Target, a GrlR family regulatory protein from Alcaligenes: MLDGFWTVSFSATTDMGAGVIAIQGGKATGGDSSFTYIGTITEDESGNFAGELKVDRHNNLLPAVIPGMDNYTLAISGRVSGASFEATGRVKGNESIQMTIKGKKVA

Starting nanobody, numbered sequentially along the chain: QVQLVESGGGSVQAGGSLRLSCAASGRIDSNYFMAWFRQAPGKERENVAVIFWASGFTYYAESVKGRFTISRDNAKNTVYLQMNSLKPEDTAVYYCAAIELKPRRTPDKLVPIYWGQGTQVTVSS

Co-folded model of the target and the binder:
Amino acid sequence: MLDGFWTVSFSATTDMGAGVIAIQGGKATGGDSSFTYIGTITEDESGNFAGELKVDRHNNLLPAVIPGMDNYTLAISGRVSGASFEATGRVKGNESIQMTIKGKKVA
Amino acid sequence: QVQLVESGGGSVQAGGSLRLSCAASGRIDSNYFMAWFRQAPGKERENVAVIFWASGFTYYAESVKGRFTISRDNAKNTVYLQMNSLKPEDTAVYYCAAIELKPRRTPDKLVPIYWGQGTQVTVSS
Repeated sequence: MLDGFWTVSFSATTDMGAGVIAIQGGKATGGDSSFTYIGTITEDESGNFAGELKVDRHNNLLPAVIPGMDNYTLAISGRVSGASFEATGRVKGNESIQMTIKGKKVA
Repeated sequence: QVQLVESGGGSVQAGGSLRLSCAASGRIDSNYFMAWFRQAPGKERENVAVIFWASGFTYYAESVKGRFTISRDNAKNTVYLQMNSLKPEDTAVYYCAAIELKPRRTPDKLVPIYWGQGTQVTVSS
């Protein structure tokens, strides 16, 4: 079940990093030291999920994971099993740019 | 290494207020999120609020939005949770947590989480 508070790790060809995300009732809110993640995620009965996250910079402490991109939307798809999930994010408007996302539930 | 000590818990009647404090010993810098979690008897621990230490950006669980406020005092190395309009369902042990996001391009298998020992909040009807 996706509802919960998660630590996430993400990697793209150009960079990797970590953040947190809270998911409740299909709403996702999170971030890292320099970016916010806000969006919607829908989980089916088998633990597959899909949705969109808007990624926006809120300060200049960290470089962008995707060079030159401070604001973008990720199309997310993945699967949750127990206290873990794995997902792929693809940048809308430039879908050759993608990242792998892994989550571990904190609570 | 970060050590966290919560204080300010206690008993109040519904509609009342409490302010929790979480004093950190050890370095808190721009790579930290500070958070409050709570655990009611027989329930799983749940996130209540988060603050990004450097930016001051905040997040709240829907169940407490508009009633609870997380804040920080950098000079005192302390995070607060102001809890207003308390309800019996807010009864829980409240835990402070520090979440350390390692620098970019570091292998990501380490997201250390440091927990306080908790402080009890009891809201009677």

All structures and outcomes here were computed by comparing predicted interfaces, and none was measured.

## Variant 1: p.Gly56Asp

Gly56, in the binder's CDR2, had no persistent contact with the target. The p.Gly56Asp variant looked like a better binder than the starting design in the predictions, and it became the incumbent, the design on which further substitutions were made. Asp56 had no persistent contact either, so the contacts did not explain the gain.

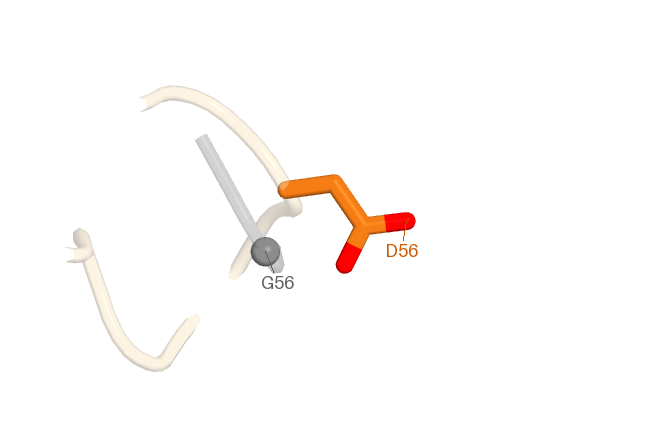
The p.Gly56Asp site, with the old residue gray and the new one orange; target residues, blue in the close-ups, are too distant to appear here. Each close-up shows one of several predicted models, with close polar atoms joined by dashes; the description keeps to bonds found in a majority of the models.

## Variant 2: p.Leu101Lys

Leu101, in the binder's CDR3, rested against target Ala18, Gly19 and Asp32. For p.Leu101Lys, predicted binding was far weaker than that of the incumbent, which was retained. The variant could not be placed reliably on the target. Alanine and glycine offer a small nonpolar surface, and covering it with a charged side chain was probably costly, even with an aspartate nearby.

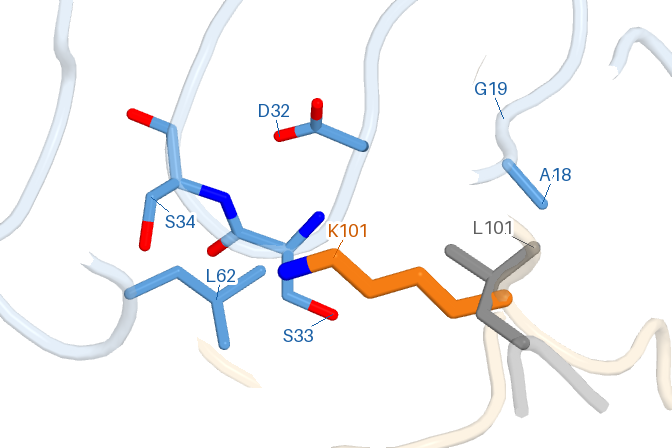
p.Leu101Lys laid onto the earlier design's pose, with target Ala18, Gly19 and Asp32.

## Variant 3: p.Ile113Thr

Ile113, in the binder's CDR3, lay against target Val106. Comparing p.Ile113Thr with the incumbent on predicted binding gave the incumbent a large advantage. Thr113 only grazed target Thr7 and Val106, and binder Arg104 lost contact with target Val65. Threonine keeps isoleucine's branching but is shorter and carries a hydroxyl, so it probably covered the valine poorly.

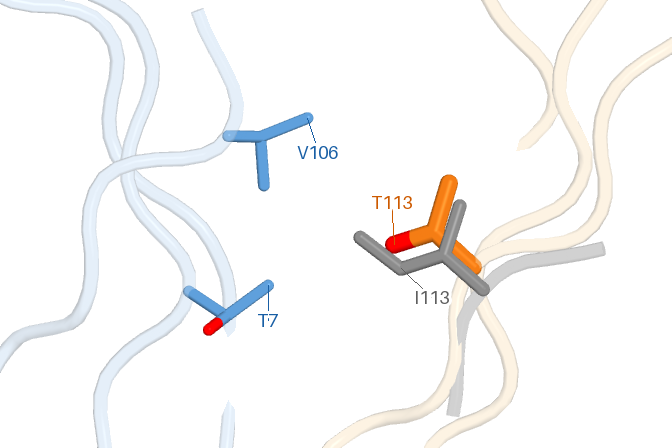
p.Ile113Thr with target Thr7 and Val106.

## Variant 4: p.Leu101Glu

This substitution gave a negative charge to binder position 101, where leucine touched target Ala18, Gly19 and Asp32. Against the incumbent, p.Leu101Glu lost heavily on predicted binding. Glu101 hydrogen-bonded to the side chain and backbone of target Ser33, but sat close to the like charge of target Asp32. Repulsion may have contributed. Since lysine also fared badly, the broader inference was that this position needed a nonpolar side chain.

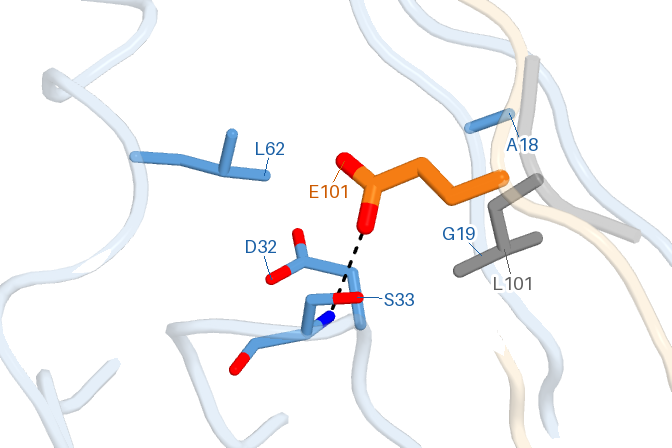
p.Leu101Glu with target Ala18, Gly19, Asp32 and Ser33.

## Variant 5: p.Ser55Asn, p.Ile99Val, p.Arg105Phe, p.Leu110Tyr

In the binder's CDR2, Ser55 brushed target His58. In CDR3, Ile99 sat on target Phe5 and Val20, Arg105 formed a salt bridge with target Asp15, and Leu110 grazed target Lys104. Under these substitutions, interaction with the target was predicted to be strongly disfavored, and the incumbent stayed.

Asn55 hydrogen-bonded to target His58, and Phe105 settled against target Ser9, Met16 and Ala18. However, Val99 no longer reached target Phe5, Tyr110 found no lasting contact, and binder Arg104 and position 105 lost their salt bridges to target Asp15. The lost packing and charge pairing may have outweighed the gains, but no single substitution could be blamed.

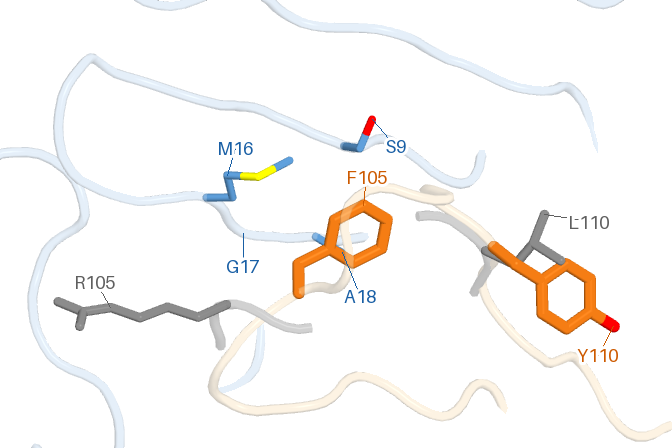
p.Arg105Phe and p.Leu110Tyr, with the old binder laid onto the new pose, beside target Ser9, Met16, Gly17 and Ala18.

## Variant 6: p.Phe33Tyr

Phe33, in the binder's CDR1, leaned on target Val20, Gly31 and Asp32. When it came to p.Phe33Tyr, modelled binding got much worse, and the substitution was dropped. Tyr33 kept that packing and added a hydrogen bond to the backbone of target Asp32, so the contacts alone did not account for the loss. The site may have been too cramped for an extra hydroxyl.

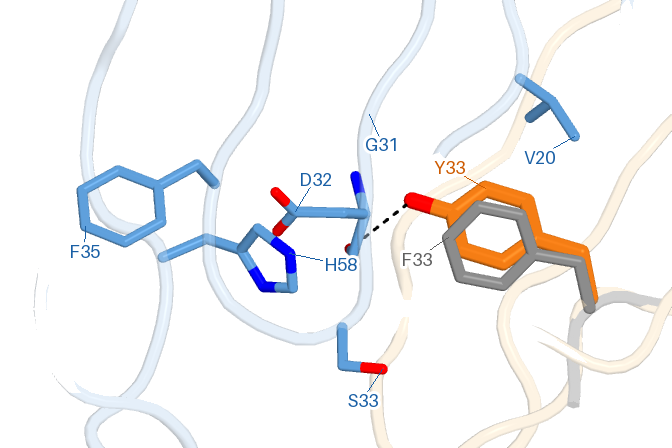
p.Phe33Tyr with target Val20, Gly31, Asp32 and Ser33.

## Variant 7: p.Tyr59Asp

Tyr59, in the binder's CDR2, covered the target's strand residues Ala22 and Thr29. The p.Tyr59Asp variant looked like a worse binder than the incumbent in the model and was set aside. Asp59 still touched target Thr29 but lost Ala22, while binder Arg104 came away from target Leu62. A short carboxylate was probably a poor replacement for a ring lying over these small side chains.

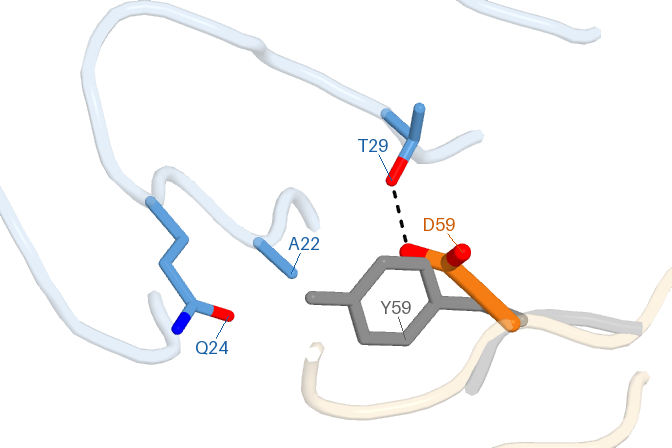
p.Tyr59Asp with target Ala22, Gln24 and Thr29.

## Variant 8: p.Phe52Ser, p.Phe57Trp, p.Leu101Val, p.Lys109Glu

In the binder's CDR2, Phe52 lightly touched target Asp32 and His58, and Phe57 rested on target Thr36. In CDR3, Leu101 met target Ala18, Gly19 and Asp32, and Lys109 grazed target Ser9. The combination's predicted binding was stronger than that of the incumbent, and all four substitutions were carried forward.

The binder shifted on the target. Trp57 spread over target Val20, Gly30, Gly31, Thr36 and His58, while Ser52 made no lasting contact. Val101 touched target Gly19, and the backbone of Glu109 hydrogen-bonded to target Ser9. Binder Asp56 now hydrogen-bonded to target His58 and Asn59, and binder Asp108 paired with target Lys102, although binder Arg104 lost its salt bridge to target Asp15.

Glycines leave a strand's backbone exposed, which suits a broad, flat indole, and shrinking residue 52 may have made room for it. The credit nevertheless belonged to the whole set.

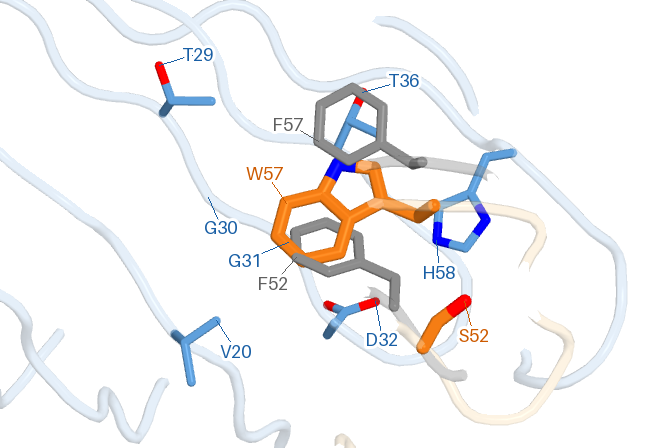
p.Phe57Trp and p.Phe52Ser with target Val20, Gly30, Gly31, Asp32, Thr36 and His58.

## Variant 9: p.Tyr59Trp

Binder Tyr59 still lay over target Ala22 and Thr29. Between p.Tyr59Trp and the incumbent, the advantage in predicted binding went to the incumbent. Trp59 touched the same residues, and binder Val101 gained target Ala18, but binder Trp57 lost target His58. The larger ring may have disturbed its neighbor. Together with the aspartate result, this suggested that tyrosine was about the size the site could use.

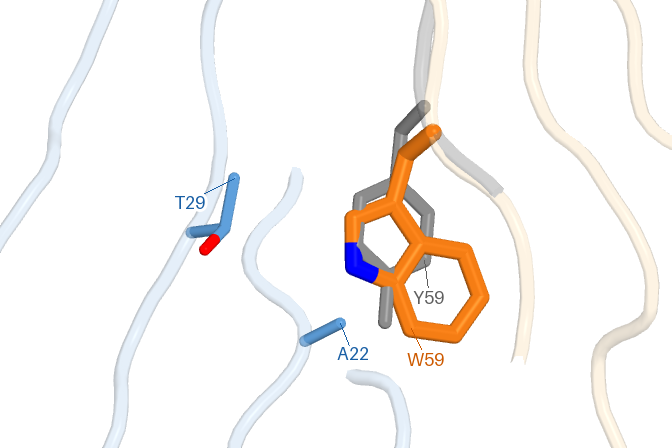
p.Tyr59Trp with target Ala22 and Thr29.

## Variant 10: p.Phe33Trp, p.Trp57Ile, p.Pro103Val, p.Leu110Phe

Binder Phe33 touched target Val20, Gly31, Asp32 and Ser33, and binder Trp57 covered the patch around target Gly30 and Gly31. In CDR3, Pro103 skimmed target Met16, Gly17, Ala18 and Leu62, and Leu110 rested on target Lys104. Against the incumbent, this set was predicted to lose by a wide margin, and it was discarded. No reliable binding arrangement emerged. Crowding at 33 and removal of the indole at 57 were plausible causes, but neither was isolated.

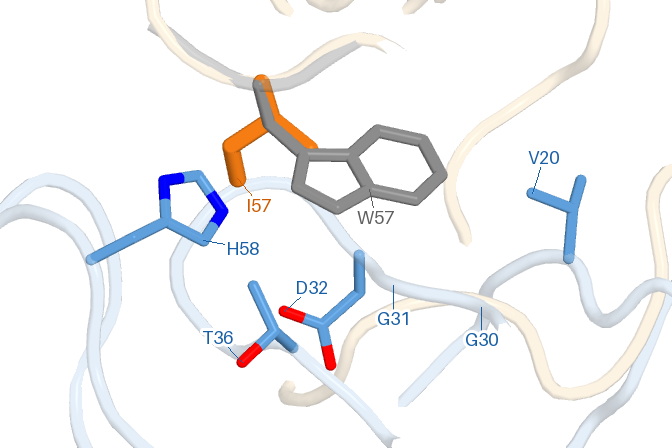
p.Trp57Ile laid onto the earlier design's pose, with target Val20, Gly30, Gly31, Thr36 and His58.

## Variant 11: p.Phe33Val

This substitution removed the ring of binder Phe33, which touched target Val20, Gly31, Asp32 and Ser33. Under p.Phe33Val, interaction with the target was predicted to be favored, and the variant became the incumbent.

Val33 touched only target Asp32, but binder Trp53 gained target Leu61, and binder Val101 regained target Ala18 and Asp32. A smaller residue probably let the surrounding loops settle closer. That reading also fitted the poor results with tyrosine and, less directly, tryptophan.

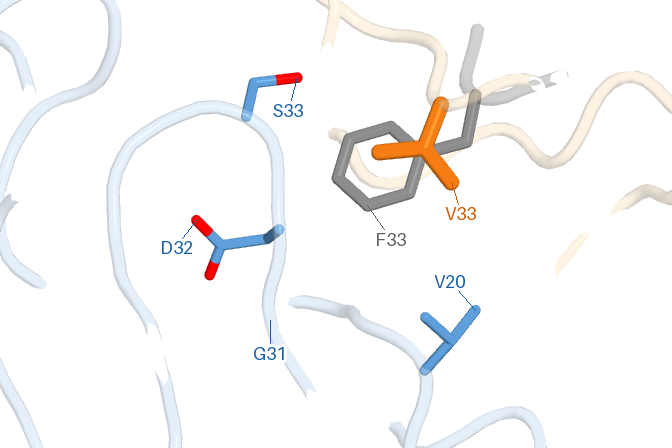
p.Phe33Val with target Val20, Gly31, Asp32 and Ser33.

## Variant 12: p.Thr106Lys

Thr106, in the binder's CDR3, only brushed target Met16. With p.Thr106Lys, computed binding got worse, so threonine stayed. Lys106 made the same faint contact and found no charged partner. Farther away, binder Val33 lost target Asp32, binder Trp53 lost target Leu61, and binder Ser55 replaced Asp56 in hydrogen bonding to target His58. The local contacts offered no explanation, although this distant rearrangement may have mattered.

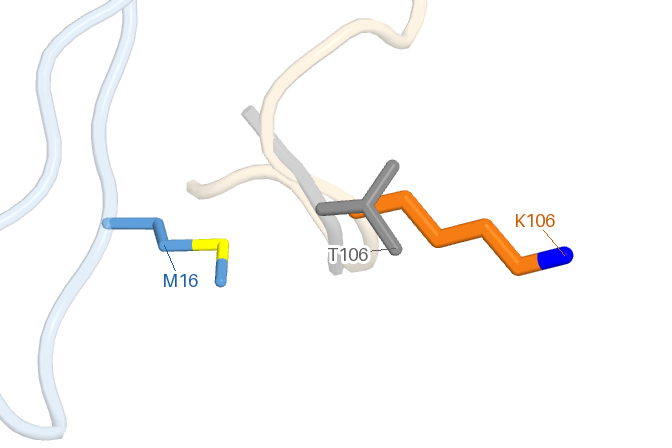
p.Thr106Lys with target Met16.

## Variant 13: p.Leu110Phe

Binder Leu110 now only grazed target Lys104. Tested alone, p.Leu110Phe looked like a worse binder than the incumbent in the predictions and was not kept. Phe110 made no persistent contact, just as tyrosine had made none in variant 5. A rigid ring apparently fitted this edge of the interface less well than leucine, though so faint a lost contact explained little.

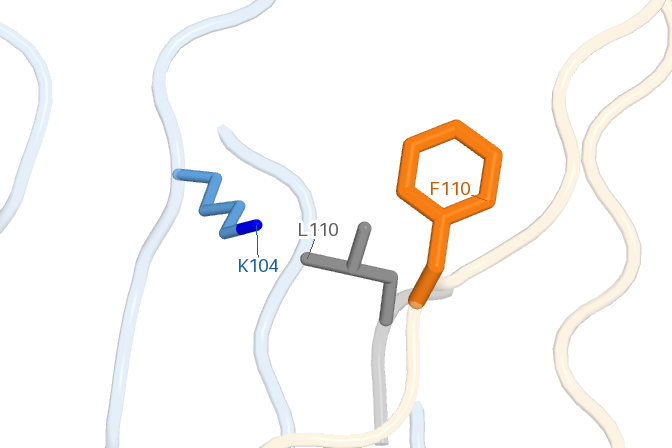
p.Leu110Phe with target Lys104.

## Variant 14: p.Pro103Lys

Pro103, in the binder's CDR3, lightly touched target Met16 and Gly17. Predicted binding of p.Pro103Lys was weaker than that of the incumbent, which remained in place. Lys103 formed a salt bridge with target Asp15, but binder Val33, Trp53 and Asp56 lost the same contacts as in variant 12. Proline restricts the backbone, and an exposed salt bridge may not have repaid the loss of that restraint.

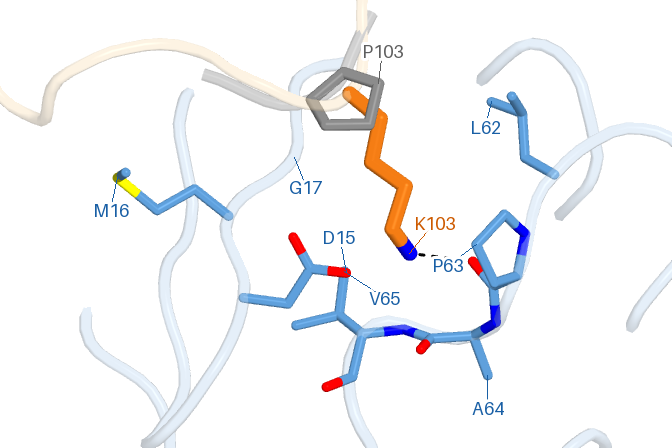
p.Pro103Lys with target Asp15, Met16, Gly17 and Leu62.

## Variant 15: p.Ser30Val, p.Val101Phe, p.Pro107Tyr, p.Ile113Gly

In the binder's CDR1, Ser30 touched target Leu61 and hydrogen-bonded through its backbone to target Ser33. In CDR3, Val101 met target Ala18, Gly19 and Asp32, Pro107 lay on target Met16, and Ile113 lay on target Thr7 and Val106. On predicted binding, the incumbent held a large advantage over this set and was retained.

Val30 kept the backbone bond, Phe101 additionally reached target Val20, and Tyr107 hydrogen-bonded to target Thr7 and the backbone of target Lys104. Gly113, however, lost its hold on the target. The earlier threonine result made position 113 a likely contributor, though the other substitutions could not be cleared.

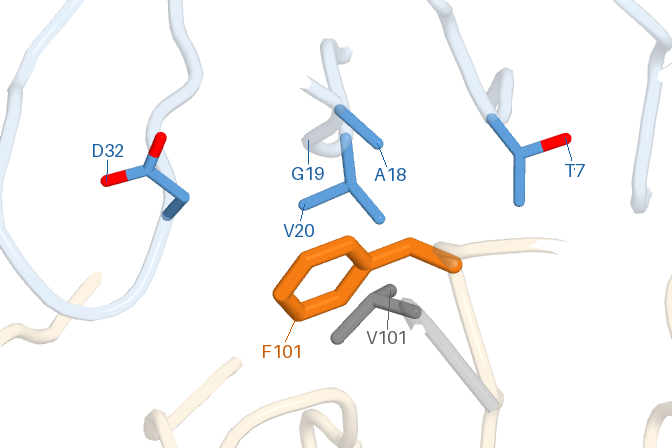
p.Val101Phe, with the old binder laid onto the new pose, beside target Ala18, Gly19, Val20 and Asp32.

## Variant 16: p.Glu109Gln

Glu109, in the binder's CDR3, had only marginal contact with target Ser9. Against the incumbent, p.Glu109Gln likely lost on binding, according to the model, and glutamate stayed. Gln109 grazed the same serine, and the distant rearrangement of variant 12 recurred. The negative charge may have helped at long range, given target Lys102 and Lys104, but no direct contact showed this.

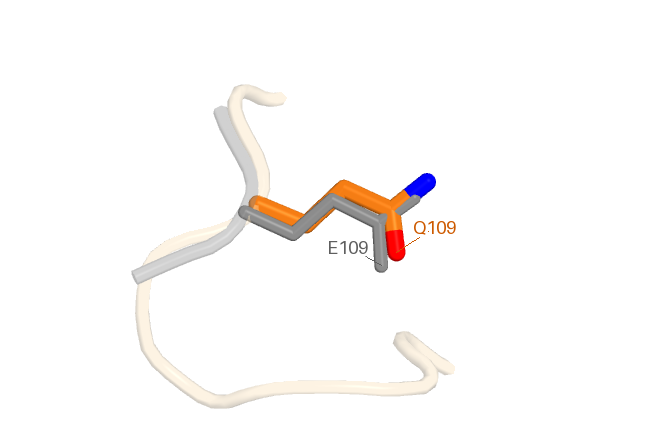
p.Glu109Gln, with no target residue close enough to be drawn.

## Variant 17: p.Ala54Leu

Ala54, in the binder's CDR2, brushed the target's loop residues Asn59 and Leu61. Under p.Ala54Leu, interaction with the target was predicted to be disfavored, and the incumbent stood. Leu54 settled against target Leu61, while binder Trp53 lost that contact and binder Val33 and Asp56 again lost theirs. Leucine may have displaced the tryptophan, but the same losses had followed unrelated substitutions, so they were weak evidence of a specific clash.

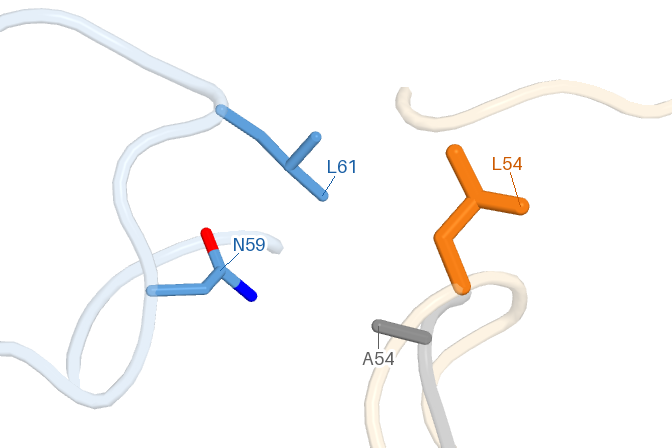
p.Ala54Leu with target Asn59 and Leu61.

## The final design and the target's preferences

Variant 11 was the best overall, with a confidently modelled interface and far better predicted binding than the start. It carried p.Phe33Val, p.Phe52Ser, p.Gly56Asp, p.Phe57Trp, p.Leu101Val and p.Lys109Glu.

Final sequence: QVQLVESGGGSVQAGGSLRLSCAASGRIDSNYVMAWFRQAPGKERENVAVISWASDWTYYAESVKGRFTISRDNAKNTVYLQMNSLKPEDTAVYYCAAIEVKPRRTPDELVPIYWGQGTQVTVSS

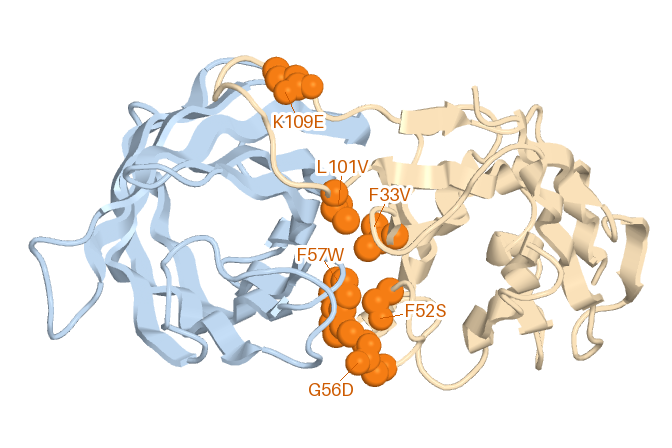
The final complex, with the target pale blue, the binder pale orange and the side chains that differ from the start as orange spheres.

The predictions favored nonpolar cover for the target's strands. Binder Phe37, Val50, Ile99, Ile113 and Trp115 shared the patch around target Phe5 and Val106. Only position 113 among these was tested alone, and there isoleucine far outperformed threonine. The target's small residues suited a compact nonpolar side chain at binder 101, over Ala18 and Gly19, and tyrosine at binder 59, over Ala22 and Thr29. Tryptophan at binder 57 covered target Gly30 and Gly31, though it was introduced only in combination.

Near the target's loops, the predictions favored valine at binder 33, alanine at 54 and aspartate at 56, which ultimately hydrogen-bonded to target His58 and Asn59. In CDR3, binder Asp108 paired with target Lys102, and glutamate was preferred to glutamine at 109.

The predictions argued against either charge at binder 101, a small or polar residue at 113, bulk at 33 or 54, a ring at 110 and lysine at 103 or 106. An added hydrogen bond or salt bridge did not by itself improve predicted binding, and close nonpolar fit appeared to matter more.